Researcher: The target is a bacterial carrier domain-containing protein, with this sequence: MTAPSADILRNDVDEIIRRIRPDFKGEIKDADRLREDIGLDSLHAMELLSAVTEKYELDVDIEEVQEVKTVGDVVNFLTTTMG

The starting antibody Fv, numbered sequentially along its heavy (H:) and light (L:) chains, is: VH: EVQLVQSGAEVKKPGASVKVSCKASGYNIALYINYWVRQAPGQGLEWIGEIVAFFDITNFNEKFKSRATLTVDTSTSTAYLELSSLRSEDTAVYYCARQFPSFYWGQGTLVTVSS VL: DIQMTQSPSSLSASVGDRVTITCKASQNVKSRLAWFQQKPGKAPKGLIRSATTLLSGVPSRFSGSGSGTDFTLTISSLQPEDFATYYCQQSHGDISTFGQGTKVEIK

Computed backbone of the complex, before any changes:
């Protein structure tokens, strides 16, 4: 099974962020930090992680996960975990 | 089934430190919010802080920030609360919990601080 | 810090009564509010998350309502096992806080 492209994954991530933070108005960019730029609190961040892991039925190996701070990092996590 | 099992009761003298463990089973501890709450005798619940290892998030109630340390050891699936410079008012039952998507609580650990 | 004020601090009620407990936040917490039940000597038990979402295994007589600053937990028909202390918890932002608790006692 072929993993979705990074563009597809990015659109999915954007959609989830907009659902979690419907009051966020700005453009979402790869370099935006989840906490400092998007303004996700810990529960928002957990909702994001839960939504992406459920959507793609991921089995996460935490020892292999890189630091996840930005929107781009979430997409990279998805591509690495699915690839 | 999700389960949180905490270390046993502790008796400490003022000025000492305590480290309470919370072993998680049935889920990947790094992927969830793990938080700590205490309850002094006859009192309500007081939130201490939280840790989400996946996002490298650690947040504290300001009251505890200078004395509390939260850690997660993913290899043993265990969360830890360390509280230093103990005082008699730190006597309480300390709970670990997982917040989302459902709540699971450890059984509690009584920490008694007395001279 | 966001303060959570519960009302009443305690109440006496009979089996079958409708019980209403309120929780007021000092600032807007959206719907980031949970309700817990605690019996003496036991860990708290989650009832409701996100202000209105009933958690798995919780009887349907429990319901939550409200958003922003004013929240309500309702027990539609009080049962013997419902005599306990109830807490609200807000999770808006980085620091979470509990209300001071509401003790529901048998009349």
């Amino acid at each position: 099974m072929t993993a979705p492209s990074a563009d597809i994954l990015r659109n999915d991530v954007d959609e989830i962020i907009r659902r979690i933070r419907p009051d966020f108005k700005g453009e979402i960019k790869d370099a935006d930090r989840l906490r400092e730029d998007i303004g996700l609190d810990s529960l928002h961040a957990m909702e994001l992680l839960s939504a992406v892991t459920e959507k793609y039925e991921l089995d996460v190996d935490i020892e292999e996960v890189q630091e996840v701070k930005t929107v781009g990092d979430v997409v990279n996590f998805l591509t690495t975990t699915m690839g | 089934e999700v389960q949180l099992v905490q270390s046993g009761a502790e008796v400490k003298k003022p000025g000492a430190s305590v480290k309470v463990s919370c072993k998680a089973s049935g889920y990947n501890i790094a992927l969830y919010i793990n938080y700590w709450v205490r309850q002094a005798p006859g009192q309500g619940l007081e939130w201490i802080g939280e840790i989400v290892a996946f996002f490298d998030i650690t947040n504290f109630n300001e009251k505890f920030k200078s004395r509390a340390t939260l850690t997660v050891d993913t290899s043993t699936s265990t969360a830890y609360l360390e509280l230093s410079s103990l005082r008699s008012e730190d006597t309480a039952v300390y709970y670990c919990a997982r917040q989302f998507p459902s709540f699971y609580w450890g059984q509690g650990t009584l920490v008694t601080v007395s001279s | 810090d966001i303060q959570m004020t519960q009302s009443p601090s305690s109440l006496s009620a009979s089996v079958g009564d409708r019980v209403t407990i309120t929780c007021k936040a000092s600032q807007n917490v959206k719907s980031r509010l949970a309700w817990f039940q605690q019996k003496p000597g036991k860990a708290p038990k989650g009832l409701i998350r996100s202000a209105t979402t009933l958690l798995s295994g919780v009887p349907s007589r429990f319901s939550g309502s409200g958003s922003g600053t004013d929240f309500t937990l309702t027990i539609s028909s009080l049962q013997p096992e419902d005599f306990a202390t109830y807490y609200c918890q807000q999770s808006h932002g980085d620091i979470s806080t509990f209300g001071q608790g509401t003790k529901v006692e048998i009349k």

Modeller: Every structure here is computed, and every verdict on binding comes from a prediction rather than a measurement.

Researcher: What happens with H:Ile57→Val in CDR-H2 and L:His92→Ala in CDR-L3 together?

Modeller: The pair is predicted to be strongly deleterious, so the starting design remains the incumbent. H:Ile57 rests against the target's Arg35 and Ser42, while L:His92 just grazes Asp41. Both edits shorten a side chain, but the variant cannot be placed on the target with confidence, and neither edit can be singled out.

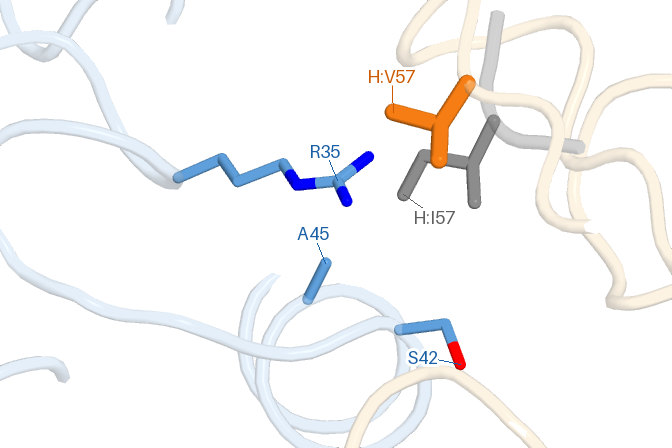
H:Ile57→Val is shown near Arg35, Ser42 and Ala45, with the old side chain in gray, the new one in orange and target residues in blue. The close-ups each come from a single predicted structure, whose polar contacts are dashed; the text goes by what most predictions agree on, which may be fewer bonds.

Researcher: How about L:Arg32→Lys, in CDR-L1?

Modeller: The calculation disfavors it. Lysine retains arginine's salt bridge with the target's Asp41, its hydrogen bond to His44 and its packing against Leu43 and His44, so the local contacts don't explain the result. Elsewhere, H:Tyr32 loses touch with Met46. The incumbent stays.

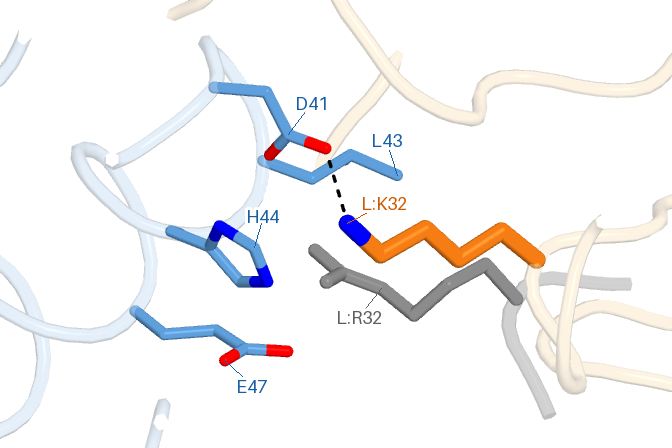
L:Arg32→Lys is shown with the target's Asp41, Leu43, His44 and Glu47.

Researcher: And L:Asp94→Gln, in CDR-L3?

Modeller: That is predicted to be neutral, and it is not adopted. Aspartate forms a salt bridge with the target's Arg35, which the uncharged glutamine only brushes. H:Phe100 also loses contact with Ser50. The salt bridge appears dispensable, at least with glutamine in its place.

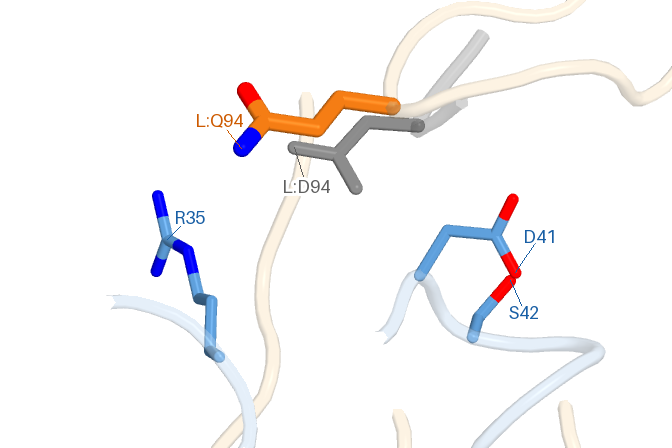
L:Asp94→Gln is shown with the target's Arg35, Asp41 and Ser42.

Researcher: What about L:Asp94→Ser at the same position?

Modeller: This variant is less likely to bind, by the model, and is dropped. Serine has no lasting contact with Arg35 or any other target residue. H:Tyr32 also leaves Met46, H:Phe100 leaves Ser50, and L:Lys30 loses its salt bridge with Asp23. Since glutamine is tolerated, staying within reach of Arg35 may matter more than charge.

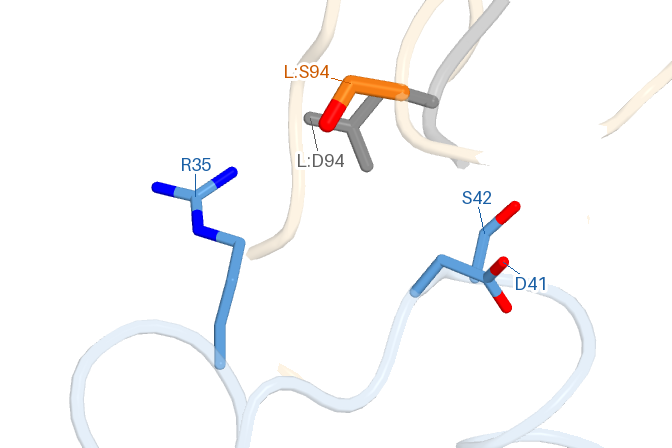
L:Asp94→Ser is shown with the target's Arg35, Asp41 and Ser42.

Researcher: What does H:Ala53→Pro do in CDR-H2?

Modeller: It is predicted to be beneficial, and the variant becomes the incumbent. Alanine has no consistent target contact, proline only skims the target's Glu67, and H:Tyr32 loses Met46, so contacts hardly account for the gain. Proline restricts the backbone, and it may steady the loop carrying H:Phe54 and H:Phe55, which both lie against hydrophobic target residues.

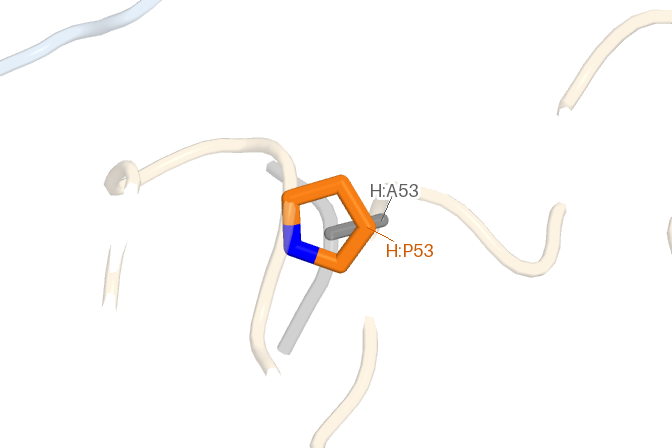
H:Ala53→Pro is shown with no target residue close enough to be drawn.

Researcher: With that proline in place, how does L:Arg32→Lys fare?

Modeller: Here the prediction is neutral, and arginine stays. Lysine again preserves the interactions with Asp41, Leu43 and His44, although H:Gln99 loses contact with Leu43. The earlier penalty may depend on the surrounding design or reflect variability in the prediction. In neither setting does lysine offer a gain.

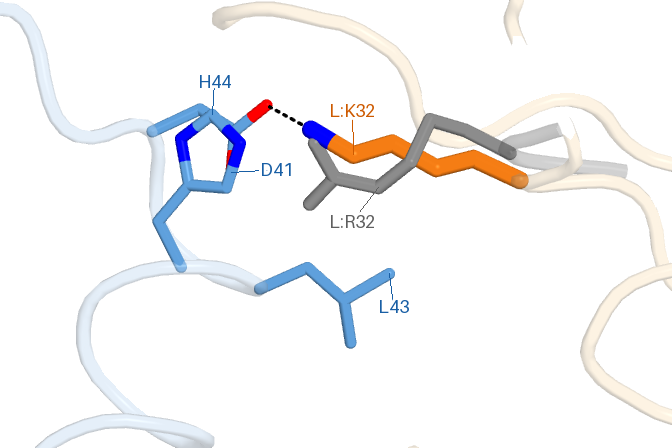
L:Arg32→Lys is shown with the target's Asp41, Leu43 and His44.

Researcher: What about H:Asp56→Gly, in CDR-H2?

Modeller: The calculation favors it, and the glycine joins H:Pro53 in the incumbent. Aspartate makes a salt bridge with the target's Lys69, but it also sits against the negatively charged Glu67 in the same loop. Glycine instead makes a backbone hydrogen bond to Lys69. Relief of the repulsion, perhaps helped by glycine's backbone freedom, seems to outweigh the lost salt bridge.

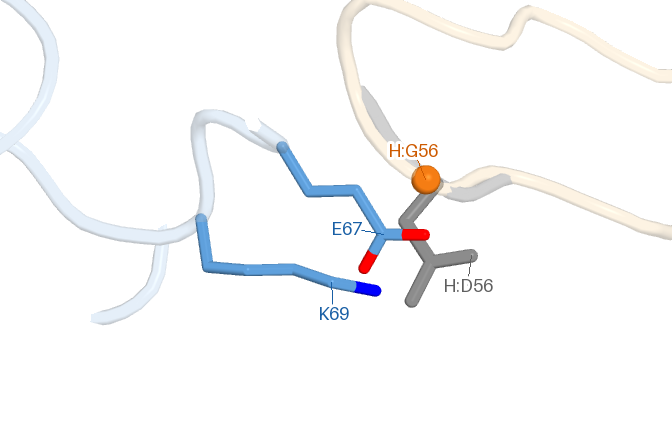
H:Asp56→Gly is shown with the target's Glu67 and Lys69.

Researcher: Suppose H:Ala30→Pro in CDR-H1 comes with H:Thr58→Leu in CDR-H2.

Modeller: That variant is more likely to bind, by the model, and both edits are carried forward. By this stage H:Ala30 has no stable target contact, whereas proline sets its nonpolar ring against the target's Ile62. Position H:58 makes no regular contact as threonine or leucine. The proline offers the more visible explanation, but the credit belongs to the pair.

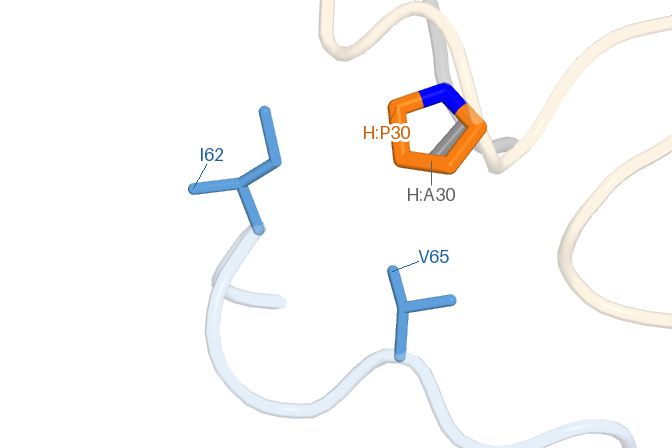
H:Ala30→Pro is shown with the target's Ile62 and Val65.

Researcher: How do H:Phe100→Ser in CDR-H3 and L:Arg32→Tyr do together?

Modeller: They are heavily disfavored by the calculation, and neither is kept. H:Phe100 covers Leu43, Met46 and Glu47 along a target helix, while the small, polar serine scarcely reaches Leu43. Tyrosine at L:32 keeps a hydrogen bond to His44 but gives up the packing and the Asp41 salt bridge. H:Pro30 also comes off Ile62. Either edit could be costly.

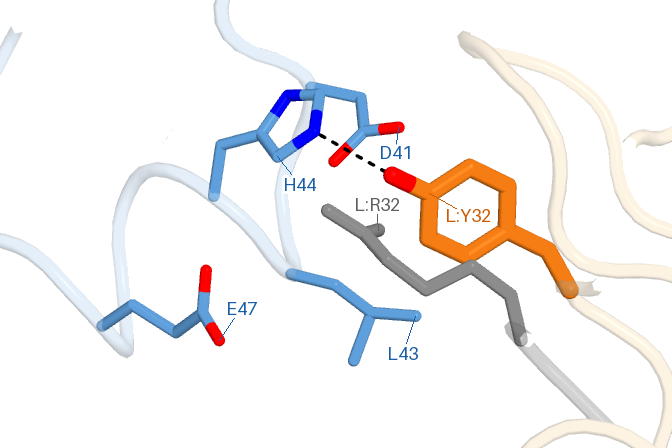
L:Arg32→Tyr is shown with the target's Asp41, Leu43, His44 and Glu47.

Researcher: And H:Phe55→Leu with H:Ile57→Arg, both in CDR-H2?

Modeller: The model makes this variant much less likely to bind, so the incumbent holds. H:Phe55 lies among the target's Leu34, Ala45, Leu49 and Val68, but leucine reaches only Ser42 and Ala45. Arginine trades isoleucine's contact with Ser42 for one with Arg35, bringing two positive charges together.

Some new contacts form nearby, but H:Glu50 loses its hydrogen bond to Ser42, and H:Phe54 loses both packing and a backbone hydrogen bond with Val68. Poorer hydrophobic filling and repulsion are both plausible causes.

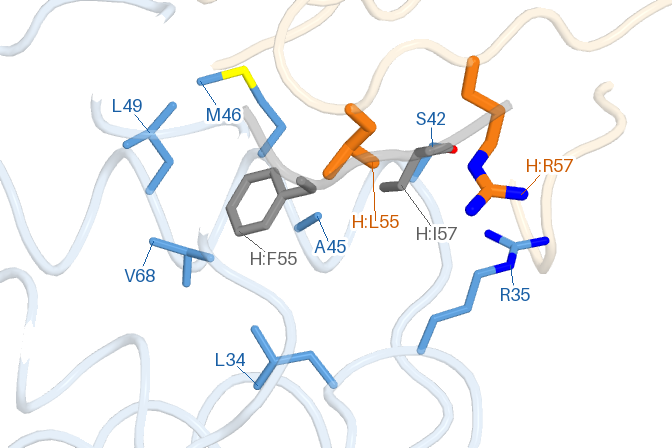
H:Phe55→Leu and H:Ile57→Arg are shown with the target's Leu34, Arg35, Ser42, Ala45, Met46, Leu49 and Val68.

Researcher: What comes of H:Pro30→Thr together with H:Phe54→Leu?

Modeller: The combination is predicted to be deleterious and is set aside. Threonine loses proline's contact with the target's Ile62 and only grazes Val65. Leucine keeps phenylalanine's contacts with Leu49, Val68 and Phe77, including the backbone hydrogen bond, and L:Arg32 gains a salt bridge with Glu47. The cost could come from losing Ile62 or from leucine filling its site less fully.

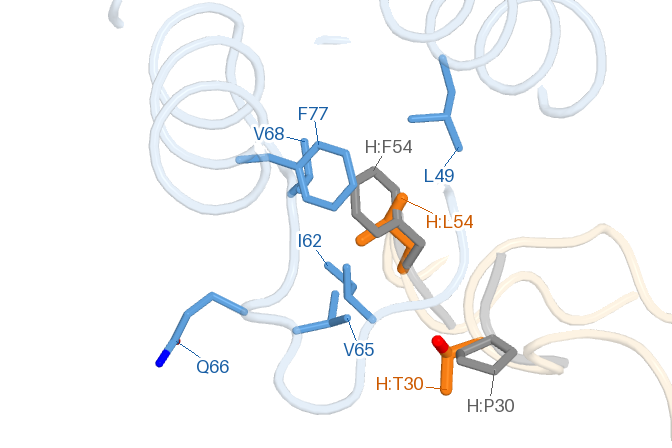
H:Pro30→Thr and H:Phe54→Leu are shown with the target's Leu49, Ile62, Val65, Gln66, Val68 and Phe77.

Researcher: What about L:Arg32→Met on its own?

Modeller: By the model, binding becomes less likely, and arginine is retained. Methionine still lies against the target's Leu43, but the Asp41 salt bridge and both interactions with His44 disappear. Lysine keeps all of these and is tolerated in one setting, which suggests that this site wants a charged, hydrogen-bonding tip as well as length.

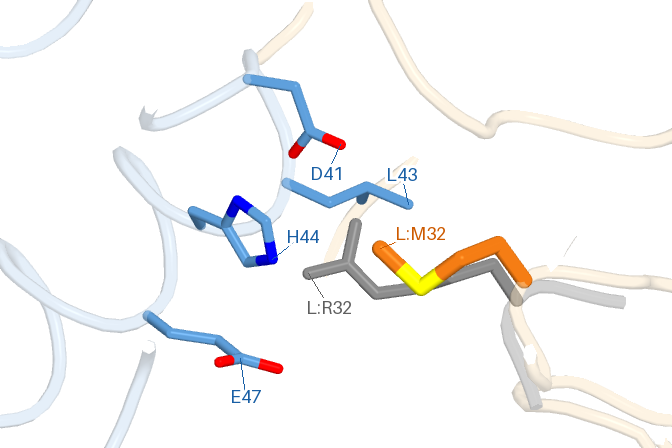
L:Arg32→Met is shown with the target's Asp41, Leu43, His44 and Glu47.

Researcher: How does H:Ile33→Tyr fare in CDR-H1?

Modeller: It is predicted to be highly deleterious, and the incumbent stands. Isoleucine fits against the target's Ser42, Leu43 and Met46. Tyrosine keeps the latter two but loses Ser42, and H:Phe100 parts from Leu43. The bulky ring probably crowds a spot where these binder side chains share one helix face.

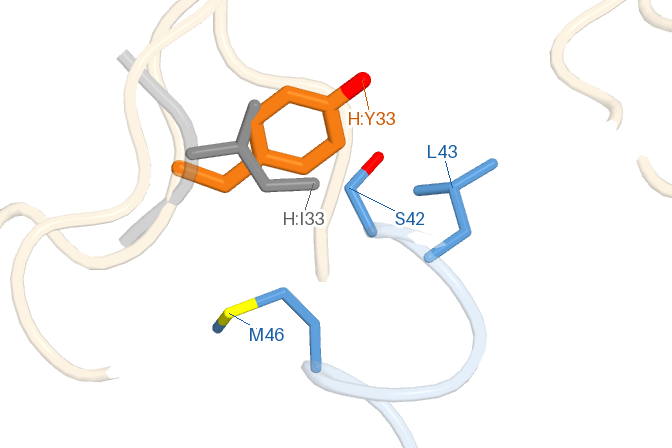
H:Ile33→Tyr is shown with the target's Ser42, Leu43 and Met46.

Researcher: And H:Tyr32→Ile combined with H:Ile33→Trp?

Modeller: The calculation strongly disfavors the pair, so neither is adopted. H:Tyr32 touches the target's Met46 in the incumbent, whereas isoleucine meets Ile62 instead. Tryptophan retains Ser42, Leu43 and Met46, but H:Leu31 loses Val60 and H:Gln99 loses Leu43. This fits the idea that a large ring at H:33 disturbs its neighbors, though the other edit may contribute.

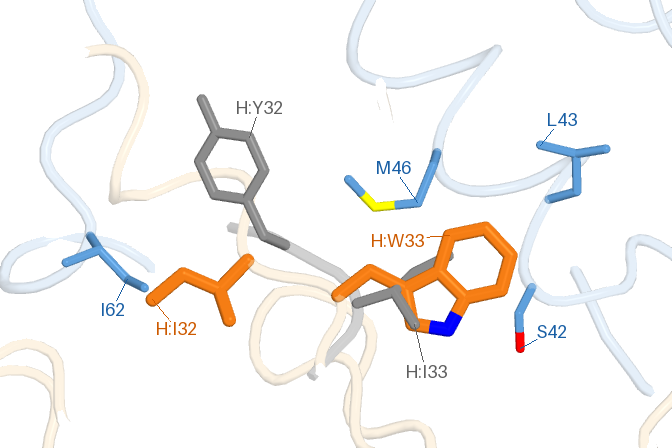
H:Tyr32→Ile and H:Ile33→Trp are shown with the target's Ser42, Leu43, Met46 and Ile62.

Researcher: What about L:Thr52→Ser in CDR-L2 with L:Ile95→Thr in CDR-L3?

Modeller: The predicted effect is neutral, and the incumbent is unchanged. Neither position has a persistent target contact before or after, which probably explains why the smaller side chains make little difference.

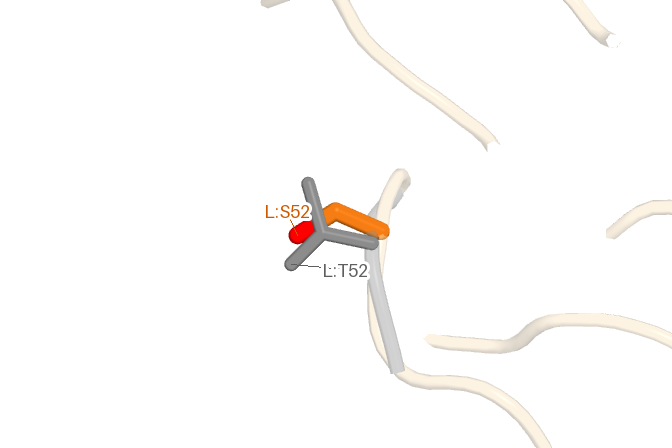
L:Thr52→Ser is shown with no target residue near enough to be drawn.

Researcher: What does H:Gly56→Glu do?

Modeller: It is disfavored by the calculation, so glycine stays. Glutamate replaces the backbone hydrogen bond to the target's Lys69 with a salt bridge, and H:Phe54 gains contact with Val65. Like the original aspartate, however, glutamate sits against Glu67. Both acids fare worse than glycine, consistent with repulsion or lost backbone freedom outweighing the attraction to Lys69.

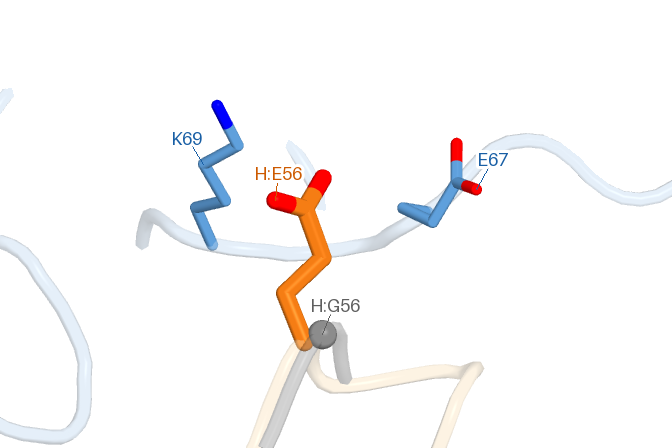
H:Gly56→Glu is shown with the target's Glu67 and Lys69.

Researcher: And L:His92→Tyr?

Modeller: Binding is about as likely as before, by the model, and histidine is kept. Either ring makes only a glancing contact with the target's Asp41, so the swap seems to have little to gain or disrupt.

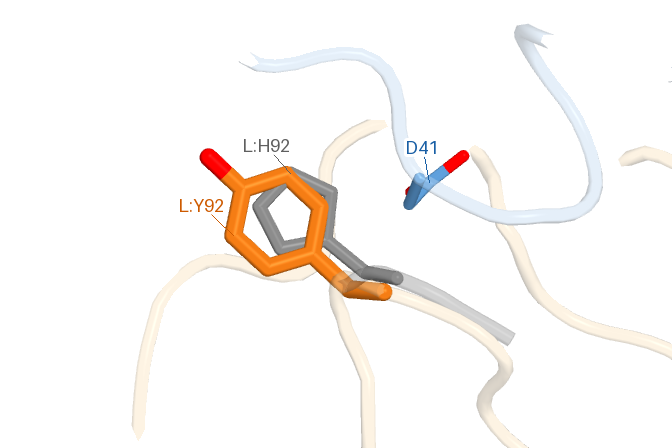
L:His92→Tyr is shown with the target's Asp41.

Researcher: What about H:Leu31→Asp, in CDR-H1?

Modeller: That variant is far less likely to bind, by the model, and is not kept. Leucine nestles against the target's Leu49 and Val60, while aspartate reaches only Val60. H:Phe55 gains a backbone hydrogen bond to Lys69, but that apparently cannot offset losing hydrophobic contact and placing a charge against a nonpolar surface.

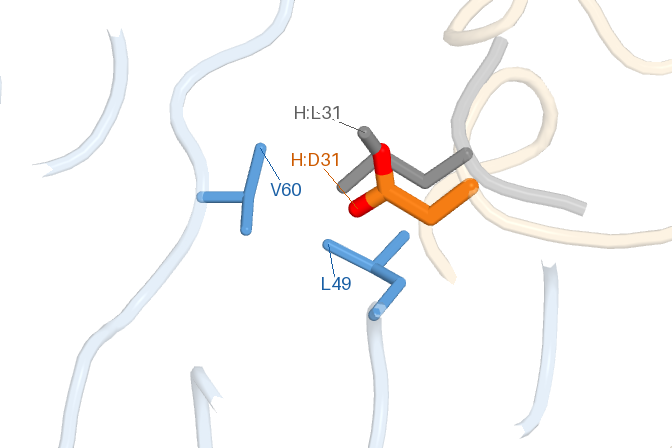
H:Leu31→Asp is shown with the target's Leu49 and Val60.

Researcher: Which design comes out best overall?

Modeller: The incumbent carrying H:Ala30→Pro, H:Ala53→Pro, H:Asp56→Gly and H:Thr58→Leu, with the light chain unchanged. By the model, it is far more likely to bind than the starting design, and its interface is predicted with confidence. Its sequence is: VH: EVQLVQSGAEVKKPGASVKVSCKASGYNIPLYINYWVRQAPGQGLEWIGEIVPFFGILNFNEKFKSRATLTVDTSTSTAYLELSSLRSEDTAVYYCARQFPSFYWGQGTLVTVSS VL: DIQMTQSPSSLSASVGDRVTITCKASQNVKSRLAWFQQKPGKAPKGLIRSATTLLSGVPSRFSGSGSGTDFTLTISSLQPEDFATYYCQQSHGDISTFGQGTKVEIK

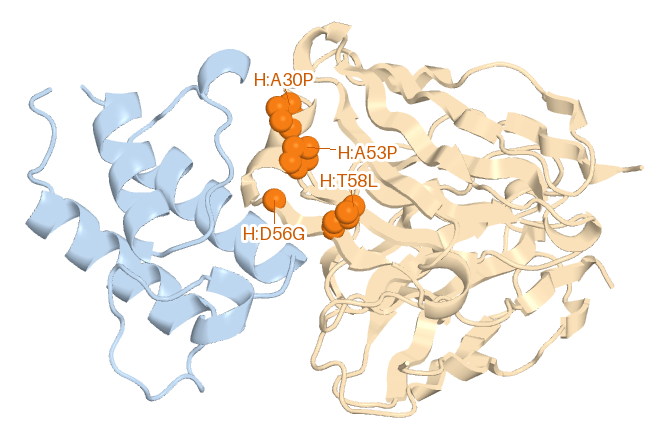
The final complex is shown with the target in pale blue, the binder in pale orange and the side chains that differ from the start as orange spheres.

Researcher: So what does this target want from a binder?

Modeller: The predictions favor nonpolar side chains of well-matched size over its hydrophobic surface. H:Leu31 covers Leu49 and Val60, and the compact H:Ile33 fits Ser42, Leu43 and Met46. H:Phe54 and H:Phe55 share Leu49 and Val68, H:Phe100 lies along Leu43, Met46 and Glu47, H:Pro30 meets Ile62, and H:Ile57 meets Ser42. The case for the phenylalanines, H:Pro30 and H:Ile57 rests on their contacts and on paired edits, so their individual importance is less certain.

Around that surface, the predictions favor a long, positive side chain at L:32, preferably arginine, facing Asp41 and His44, and aspartate or glutamine at L:94 within reach of Arg35. In CDR-H2 they favor proline at H:53 and glycine at H:56, with backbone hydrogen bonds to the target's Val68 and Lys69.

They disfavor an acid at H:31, a bulky ring at H:33, methionine at L:32 and serine at L:94, and possibly a positive charge at H:57 beside Arg35. They also disfavor an acid at H:56, where a salt bridge with Lys69 comes with a like charge next to Glu67.